# Design review: a minibinder for a DUF2218 protein

The target is a DUF2218 domain-containing protein from Hyphomicrobiales: MPVSEARIQSEYAQRYVGQLCKHFQHKLPVEYRAGTPTATGHITFEFGSCDLVGEDEILTMRAVAETEDDLRRLEDVLARHLERFAFRDNPPIVWADAA

The starting binder has 84 residues: SGREDVRMFRRLLREFERLAERVRRGRYDPEVLREAREFERLLREFNQRQQQNQGQQQLTEREENILFGMGAAVIFLLDYPRPV

A model of the two together, with the target as the first chain:
């Protein structure tokens, strides 16, 4: 299955995991574990899923989908939402396909 | 200019409180949505100015939590608008 990962430097990494998870759980299945030093999340979309980890000022988003088109759609949804929540530090979001 | 940052933060808080009051009263009309979009713009403007003033006054942890909370609430309102 196609996989992509973004590793984002942010002092708010754990907060962003929570904000994304709490936002999407209104419509989608979400598992969220708050915490310091580590916050984790899993969001299930109709067209793929994403694992989130916030630890050591790194937010890692690992997107998985059955098709390349769905993977790019998932990347776009996740990035657009993170950009809105991350108005304080506007961290760069760069996706890399994972082998 | 930390005084300017405090003034802008207080403006954001006043605008958010106005918006929240209208939503609480059950008023969910196009004007409320326009105000929510404007508020999100003001949040981004505030942050852009703070980035230009790096090394100036920092928000307290409480103020920062409030700021993030306001952002989350507005994003939710705009993504999940209630029916008229």
């Amino acid at each position: 299955m196609p996989v992509s990962e973004a590793r984002i430097q942010s002092e708010y990494a754990q907060r962003y995991v929570g904000q994304l998870c709490k936002h999407f759980q209104h419509k989608l299945p979400v598992e969220y574990r708050a915490g310091t030093p580590t916050a984790t999340g899993h969001i299930t979309f109709e067209f793929g899923s994403c694992d989130l980890v916030g630890e050591d000022e790194i937010l890692t988003m690992r997107a998985v989908a059955e098709t390349e088109d769905d993977l790019r759609r998932l990347e776009d949804v996740l990035a657009r939402h993170l950009e809105r929540f991350a108005f304080r530090d506007n961290p760069p979001i760069v996706w890399a396909d994972a082998a | 200019s930390g005084r300017e940052d405090v003034r802008m933060f207080r403006r954001l808080l006043r605008e958010f409180e106005r918006l929240a009051e209208r939503v609480r009263r059950g008023r969910y009309d196009p004007e409320v949505l326009r105000e929510a979009r404007e508020f999100e713009r003001l949040l981004r403007e505030f942050n852009q100015r703070q980035q230009q003033n790096q090394g100036q006054q920092q928000l307290t942890e409480r103020e920062e939590n409030i700021l993030f909370g306001m952002g989350a609430a507005v994003i939710f309102l705009l993504d999940y608008p209630r029916p008229v």

At one end of the site, target loop residues F87 and R88 lie near Y12, R15 and Y16. Target R84 and F85 occupy the middle, and H23, H26, K27 and H81 form the other end. The binder meets this surface with its second and third helices.

All structures and binding effects here are computed, not measured. Each variant is built from and compared with the baseline, the best design up to that point.

## The face of helix 3

F76Y adds a hydroxyl to the binder ring that rests against target H26. According to the prediction, this variant binds about as well as the baseline, which stays. The tyrosine keeps the contact, and its hydroxyl appears to add nothing.

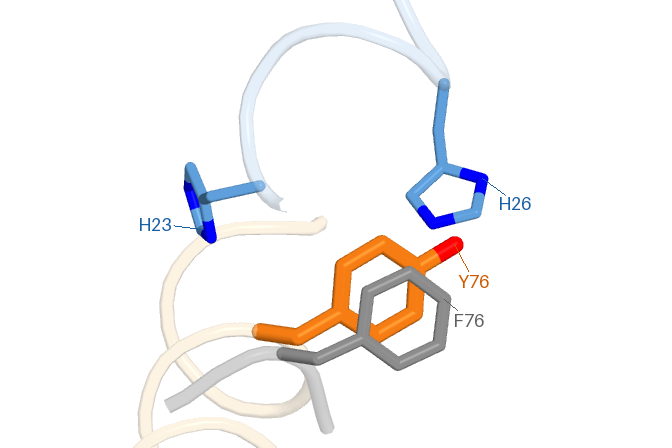
F76Y near target H23 and H26, with the old side chain gray, the new one orange and target residues blue. Only one of the repeated predictions is pictured each time, with dashes for its possible hydrogen bonds; the discussion ignores those that don't recur across predictions.

L67M/F68Y changes two binder residues that touch target F87 and R88, with F68 also reaching target Y12, R15, Y16 and Q19. The pair yields a far looser predicted binder. The complex cannot be modelled reliably, and neither change can be blamed alone.

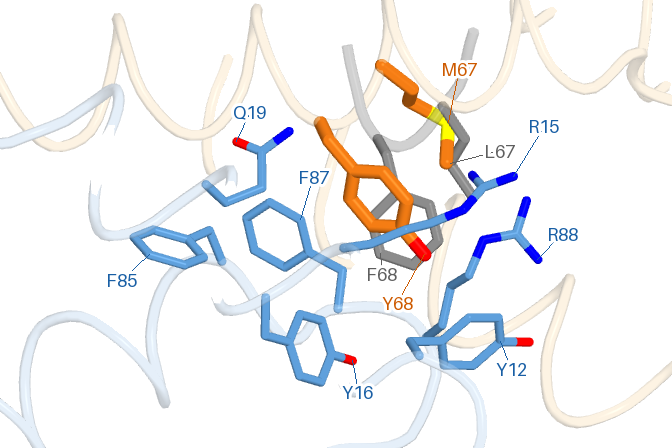
L67M/F68Y among target Y12, R15, Y16, Q19, F85, F87 and R88.

A72G/D79I removes a methyl group lying against target F85 and a carboxylate that bonds with target H23, H81 and R84. With these changes, affinity is expected to fall sharply. No dependable structure emerges; lost polar bonds or a helix loosened by glycine could be responsible.

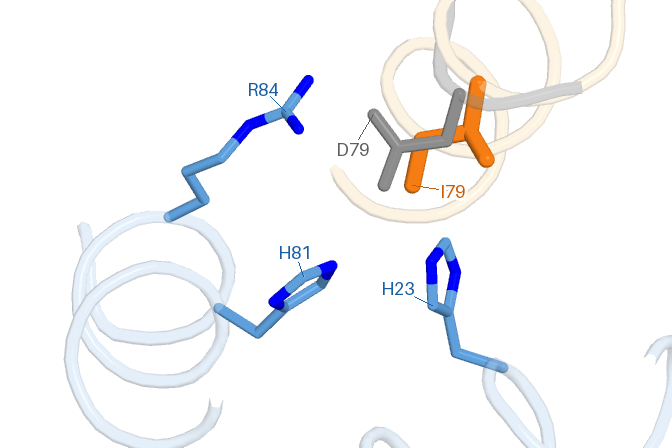
D79I laid onto the baseline pose, with target H23, H81 and R84.

F68N/I75Q puts amides in place of the binder's widely connected phenylalanine and the isoleucine against target R84 and F85. When both are introduced, predicted binding declines steeply. The binder's placement becomes uncertain, plausibly because so much nonpolar surface is gone.

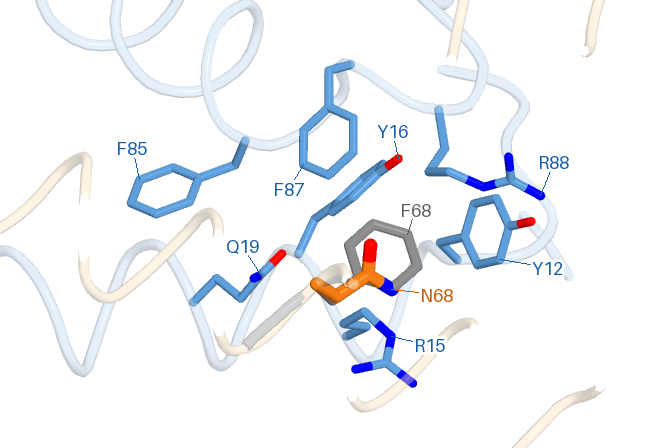
F68N laid onto the baseline pose, with target residues including Y12, Y16, F87 and R88.

L67W/Y80W enlarges the binder's leucine at target F87 and R88 and its tyrosine at target H23 and K27. The expected effect on affinity is strongly detrimental. There is no trustworthy arrangement from which to read new contacts.

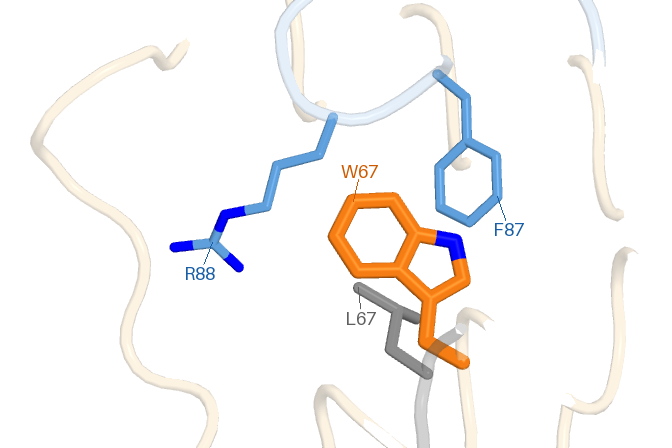
The L67W change of the pair, beside target F87 and R88.

L67W alone replaces the same leucine and leaves binder Y80 in place. According to the prediction, it binds far worse than the baseline, again without a settled pose. This change suffices to account for the pair's loss, perhaps because an indole is too bulky here.

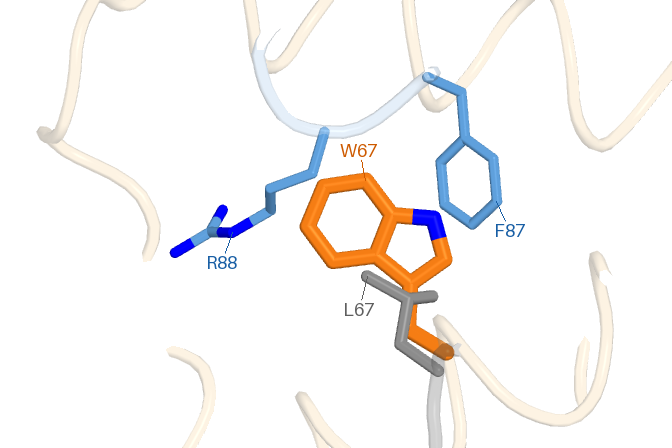
L67W beside target F87 and R88.

Y80W alone, at the contact with target H23 and K27, yields a binder predicted to be roughly equivalent, and is not kept. The tryptophan only grazes target K27, while binder R82 gains a backbone hydrogen bond to that lysine and binder V84 meets target F24 and L28. The tail may make up for what the ring gives up.

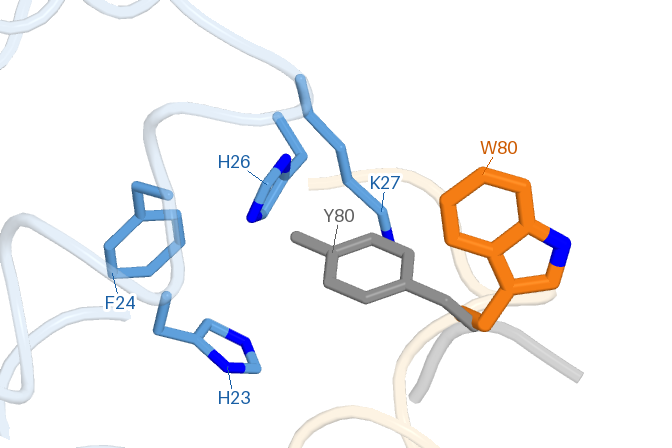
Y80W with target H23, F24, H26 and K27.

F76V trades the ring against target H26 for a small branched side chain. In this case, computed affinity decreases. The valine merely brushes target H23, and binder Y80 leaves target K27, although the tail gains contacts with target K27 and F45. Since tyrosine is tolerated, position 76 seems to benefit from a ring's reach.

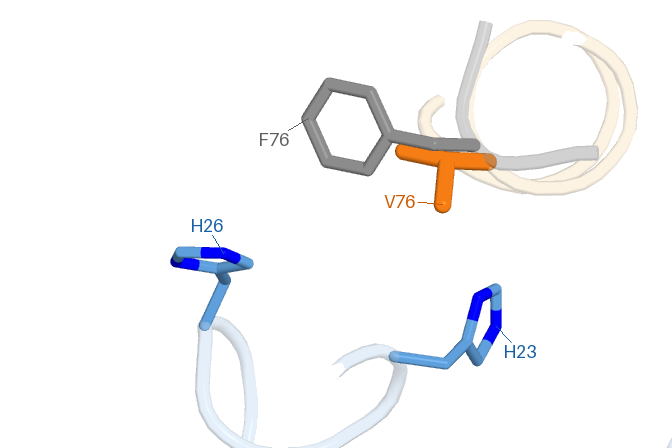
F76V near target H23 and H26.

## Helix 2 and the target's F87 loop

D5Y/N47Q changes a helix 1 aspartate with no lasting target contact and an asparagine that hydrogen-bonds to the backbone of target F87 and R88. When they enter the baseline, modelled binding declines greatly, leaving no reliable pose. A longer amide may spoil the hydrogen-bond geometry, but D5Y cannot be excluded.

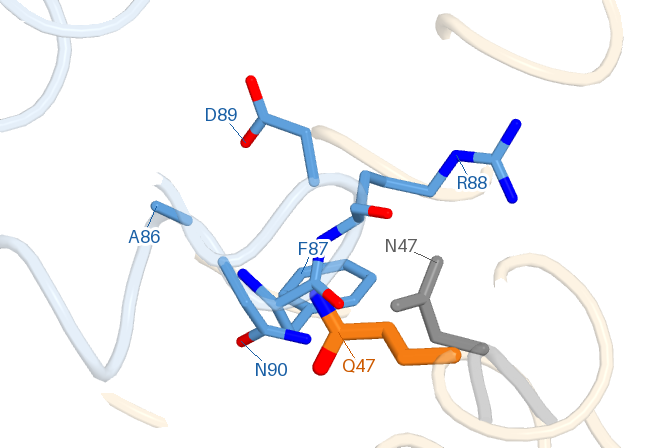
N47Q laid onto the baseline pose, along target A86 to N90.

L43F places an aromatic ring where the binder's leucine touches target F87. The predicted effect is detrimental. The ring still meets F87, and binder Q51 gains a bond to that residue's backbone, but binder N47 loses hydrogen bonds to target F87 and R88. The extra bulk probably displaces the asparagine.

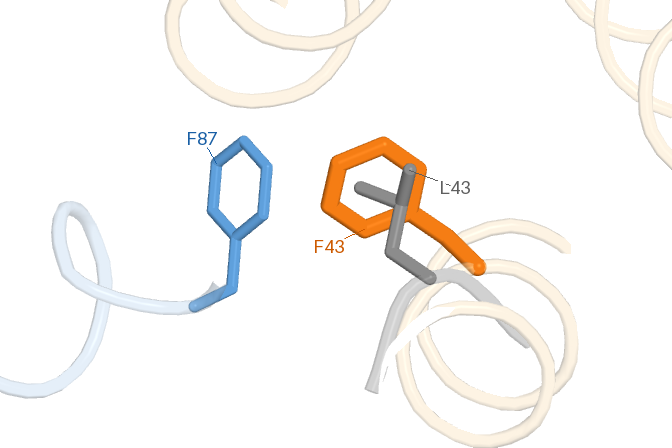
L43F against target F87.

## Helix 3, from target H23 to F87

D79E/Y80F lengthens the acid that engages target H23, H81 and R84, and removes the hydroxyl from the ring against target H23 and K27. The prediction has this variant binding far worse, with no clear docking. Keeping both charge and aromaticity is apparently not enough, though the two changes are not separated.

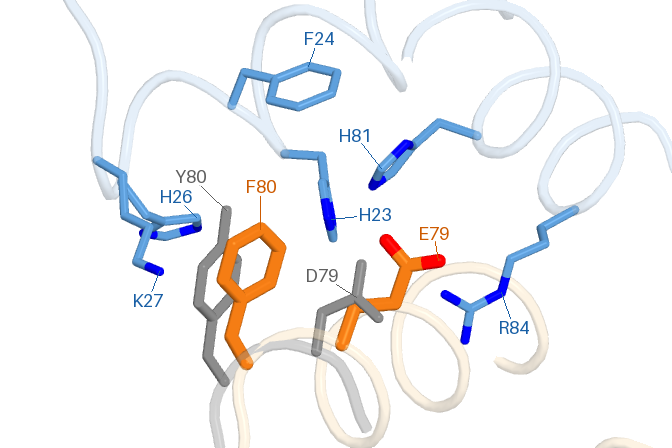
D79E/Y80F laid onto the baseline pose, with target residues including H23, K27, H81 and R84.

G71M adds a side chain where the binder scarcely reaches target F87. It yields a tighter predicted binder and becomes the baseline. The methionine lies against F87, while binder L43 loses that contact, and hydrogen bonds to target Q19 and H81 disappear. Filling a gap, and perhaps steadying the helix, seems to outweigh these losses.

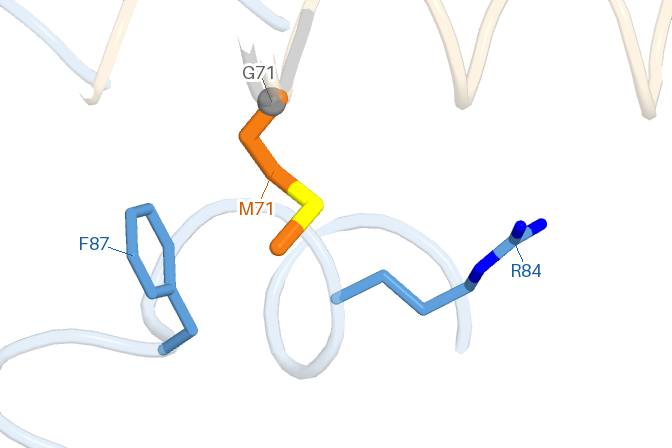
G71M with target R84 and F87.

L67Y, with M71 now present, puts a phenol in place of the leucine against target F87 and R88. Affinity is expected to drop a long way. The tyrosine keeps both partners, but binder Q50 loses its bond to target R88, and binder E64 and F68 lose packing against target Y12 and Y16, respectively. As with tryptophan, a large ring may crowd its neighbors.

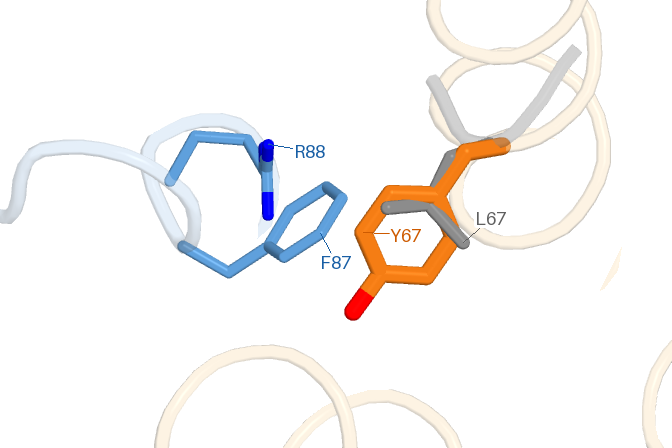
L67Y beside target F87 and R88.

I75V takes one carbon from the side chain touching target R84 and F85. When it is introduced, predicted binding declines severely. The valine reaches only R84 and the binder shifts, losing hydrogen bonds to target R84 and R88 and the contact between its L67 and target F87. Reaching F85 may help seat the whole helix.

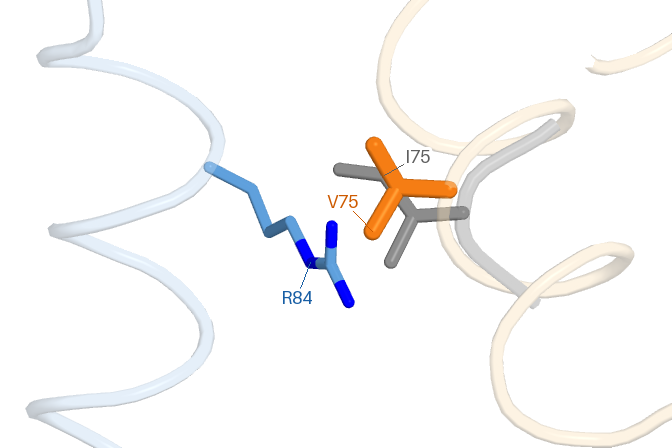
I75V at target R84, with the old binder laid onto the new pose.

## The tail and both contact helices

L43I/P81N changes a helix 2 leucine and a tail proline, neither in steady contact with the target in this baseline. The predicted effect is beneficial, and both are carried forward with M71. Binder I43 restores contact with target F87; binder N81 stays off the target, while nearby V84 gains contact with target K27. Better packing, a freer tail or both could explain the gain.

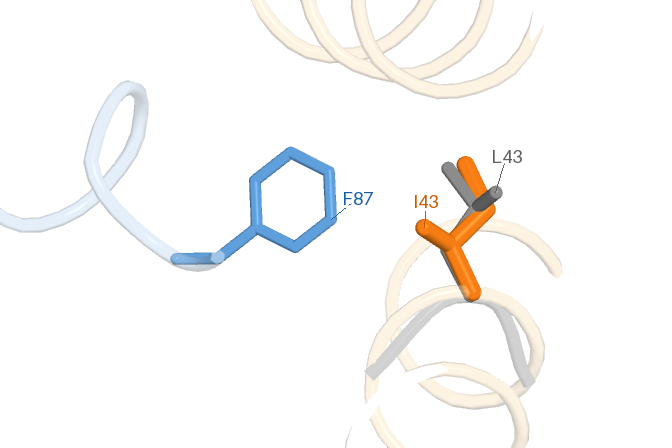
L43I against target F87.

F76Y/R82K alters the ring at target H26 and the tail residue that shares a backbone hydrogen bond with target K27. According to the prediction, it binds much like the baseline and is not adopted. Both contacts persist, consistent with a backbone bond depending little on the side chain.

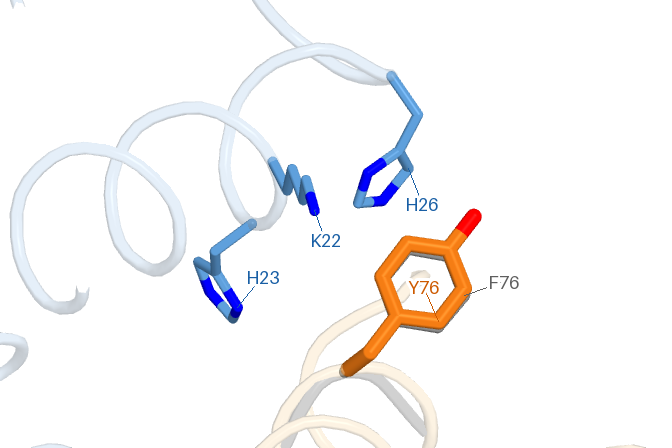
F76Y near target K22, H23 and H26.

I75L/F76Y rearranges the branching against target R84 and F85 and again modifies the ring at target H26. It yields a binder modelled as about equivalent, so the baseline stands. All these contacts remain, and binder D79 gains a hydrogen bond to target H23. Leucine, unlike valine, seems long enough for position 75.

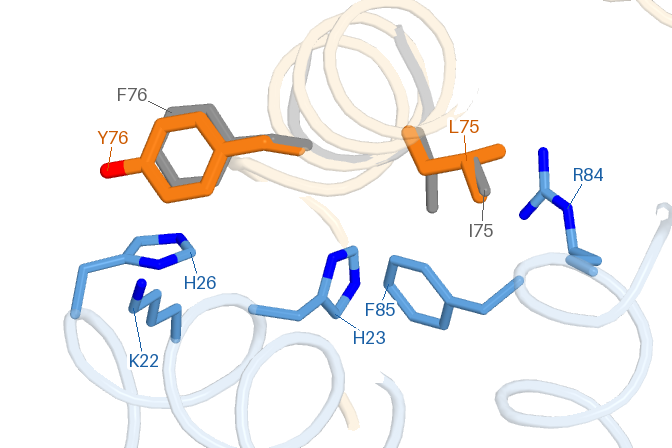
I75L/F76Y with target K22, H23, H26, R84 and F85.

Q51L/F76Y pairs the same ring change with removal of a helix 2 amide bonded to the backbone of target R88. Affinity is expected to stay about level, and the baseline is retained. The tyrosine still meets target H26 and the leucine hardly touches R88, suggesting that this hydrogen bond is dispensable.

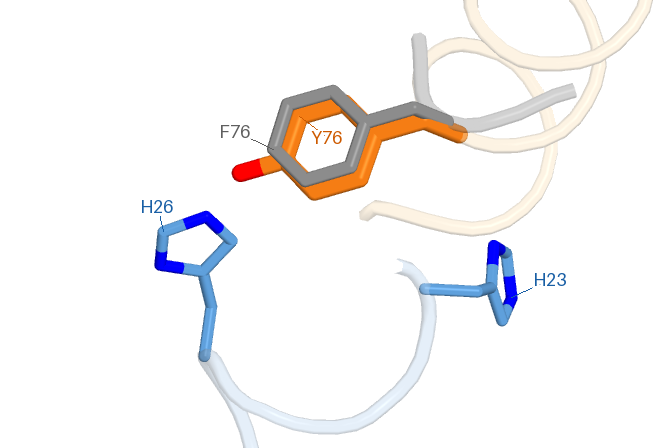
F76Y near target H23 and H26.

## The interface as a whole

The best design carries L43I/G71M/P81N and is predicted to bind far better than the start: SGREDVRMFRRLLREFERLAERVRRGRYDPEVLREAREFERLIREFNQRQQQNQGQQQLTEREENILFGMMAAVIFLLDYNRPV

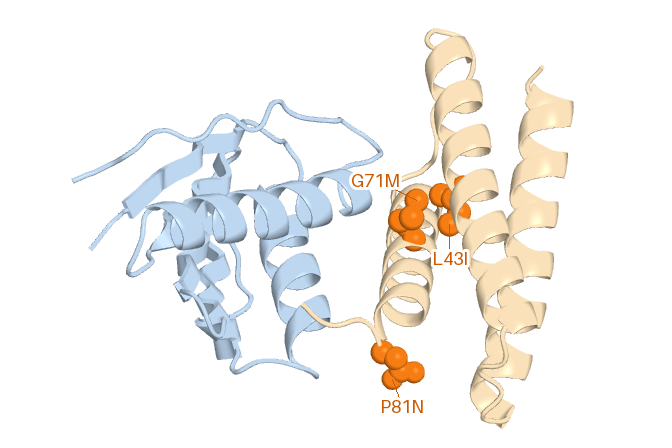
The final complex, with the target pale blue, the binder pale orange and the L43I, G71M and P81N side chains as orange spheres.

The predictions favor a binder that surrounds target F87 with aliphatic side chains: methionine at 71, leucine at 67 and isoleucine at 43, the last tested only together with N81. They disfavor the aromatic replacements tried at 43 and 67. Binder position 75 does best with isoleucine or leucine, which reach target F85, and position 76 with phenylalanine or tyrosine against target H26. Valine is worth avoiding at both.

They also favor keeping binder F68 among the target's aromatic residues, N47 at the F87 loop and D79 opposite target R84, although the evidence for each comes only from paired changes. Binder positions 51 and 82 appear more permissive, and 80 accepts tryptophan. Near the center of the site, fit matters closely: even a side chain one carbon shorter can be predicted to bind far worse.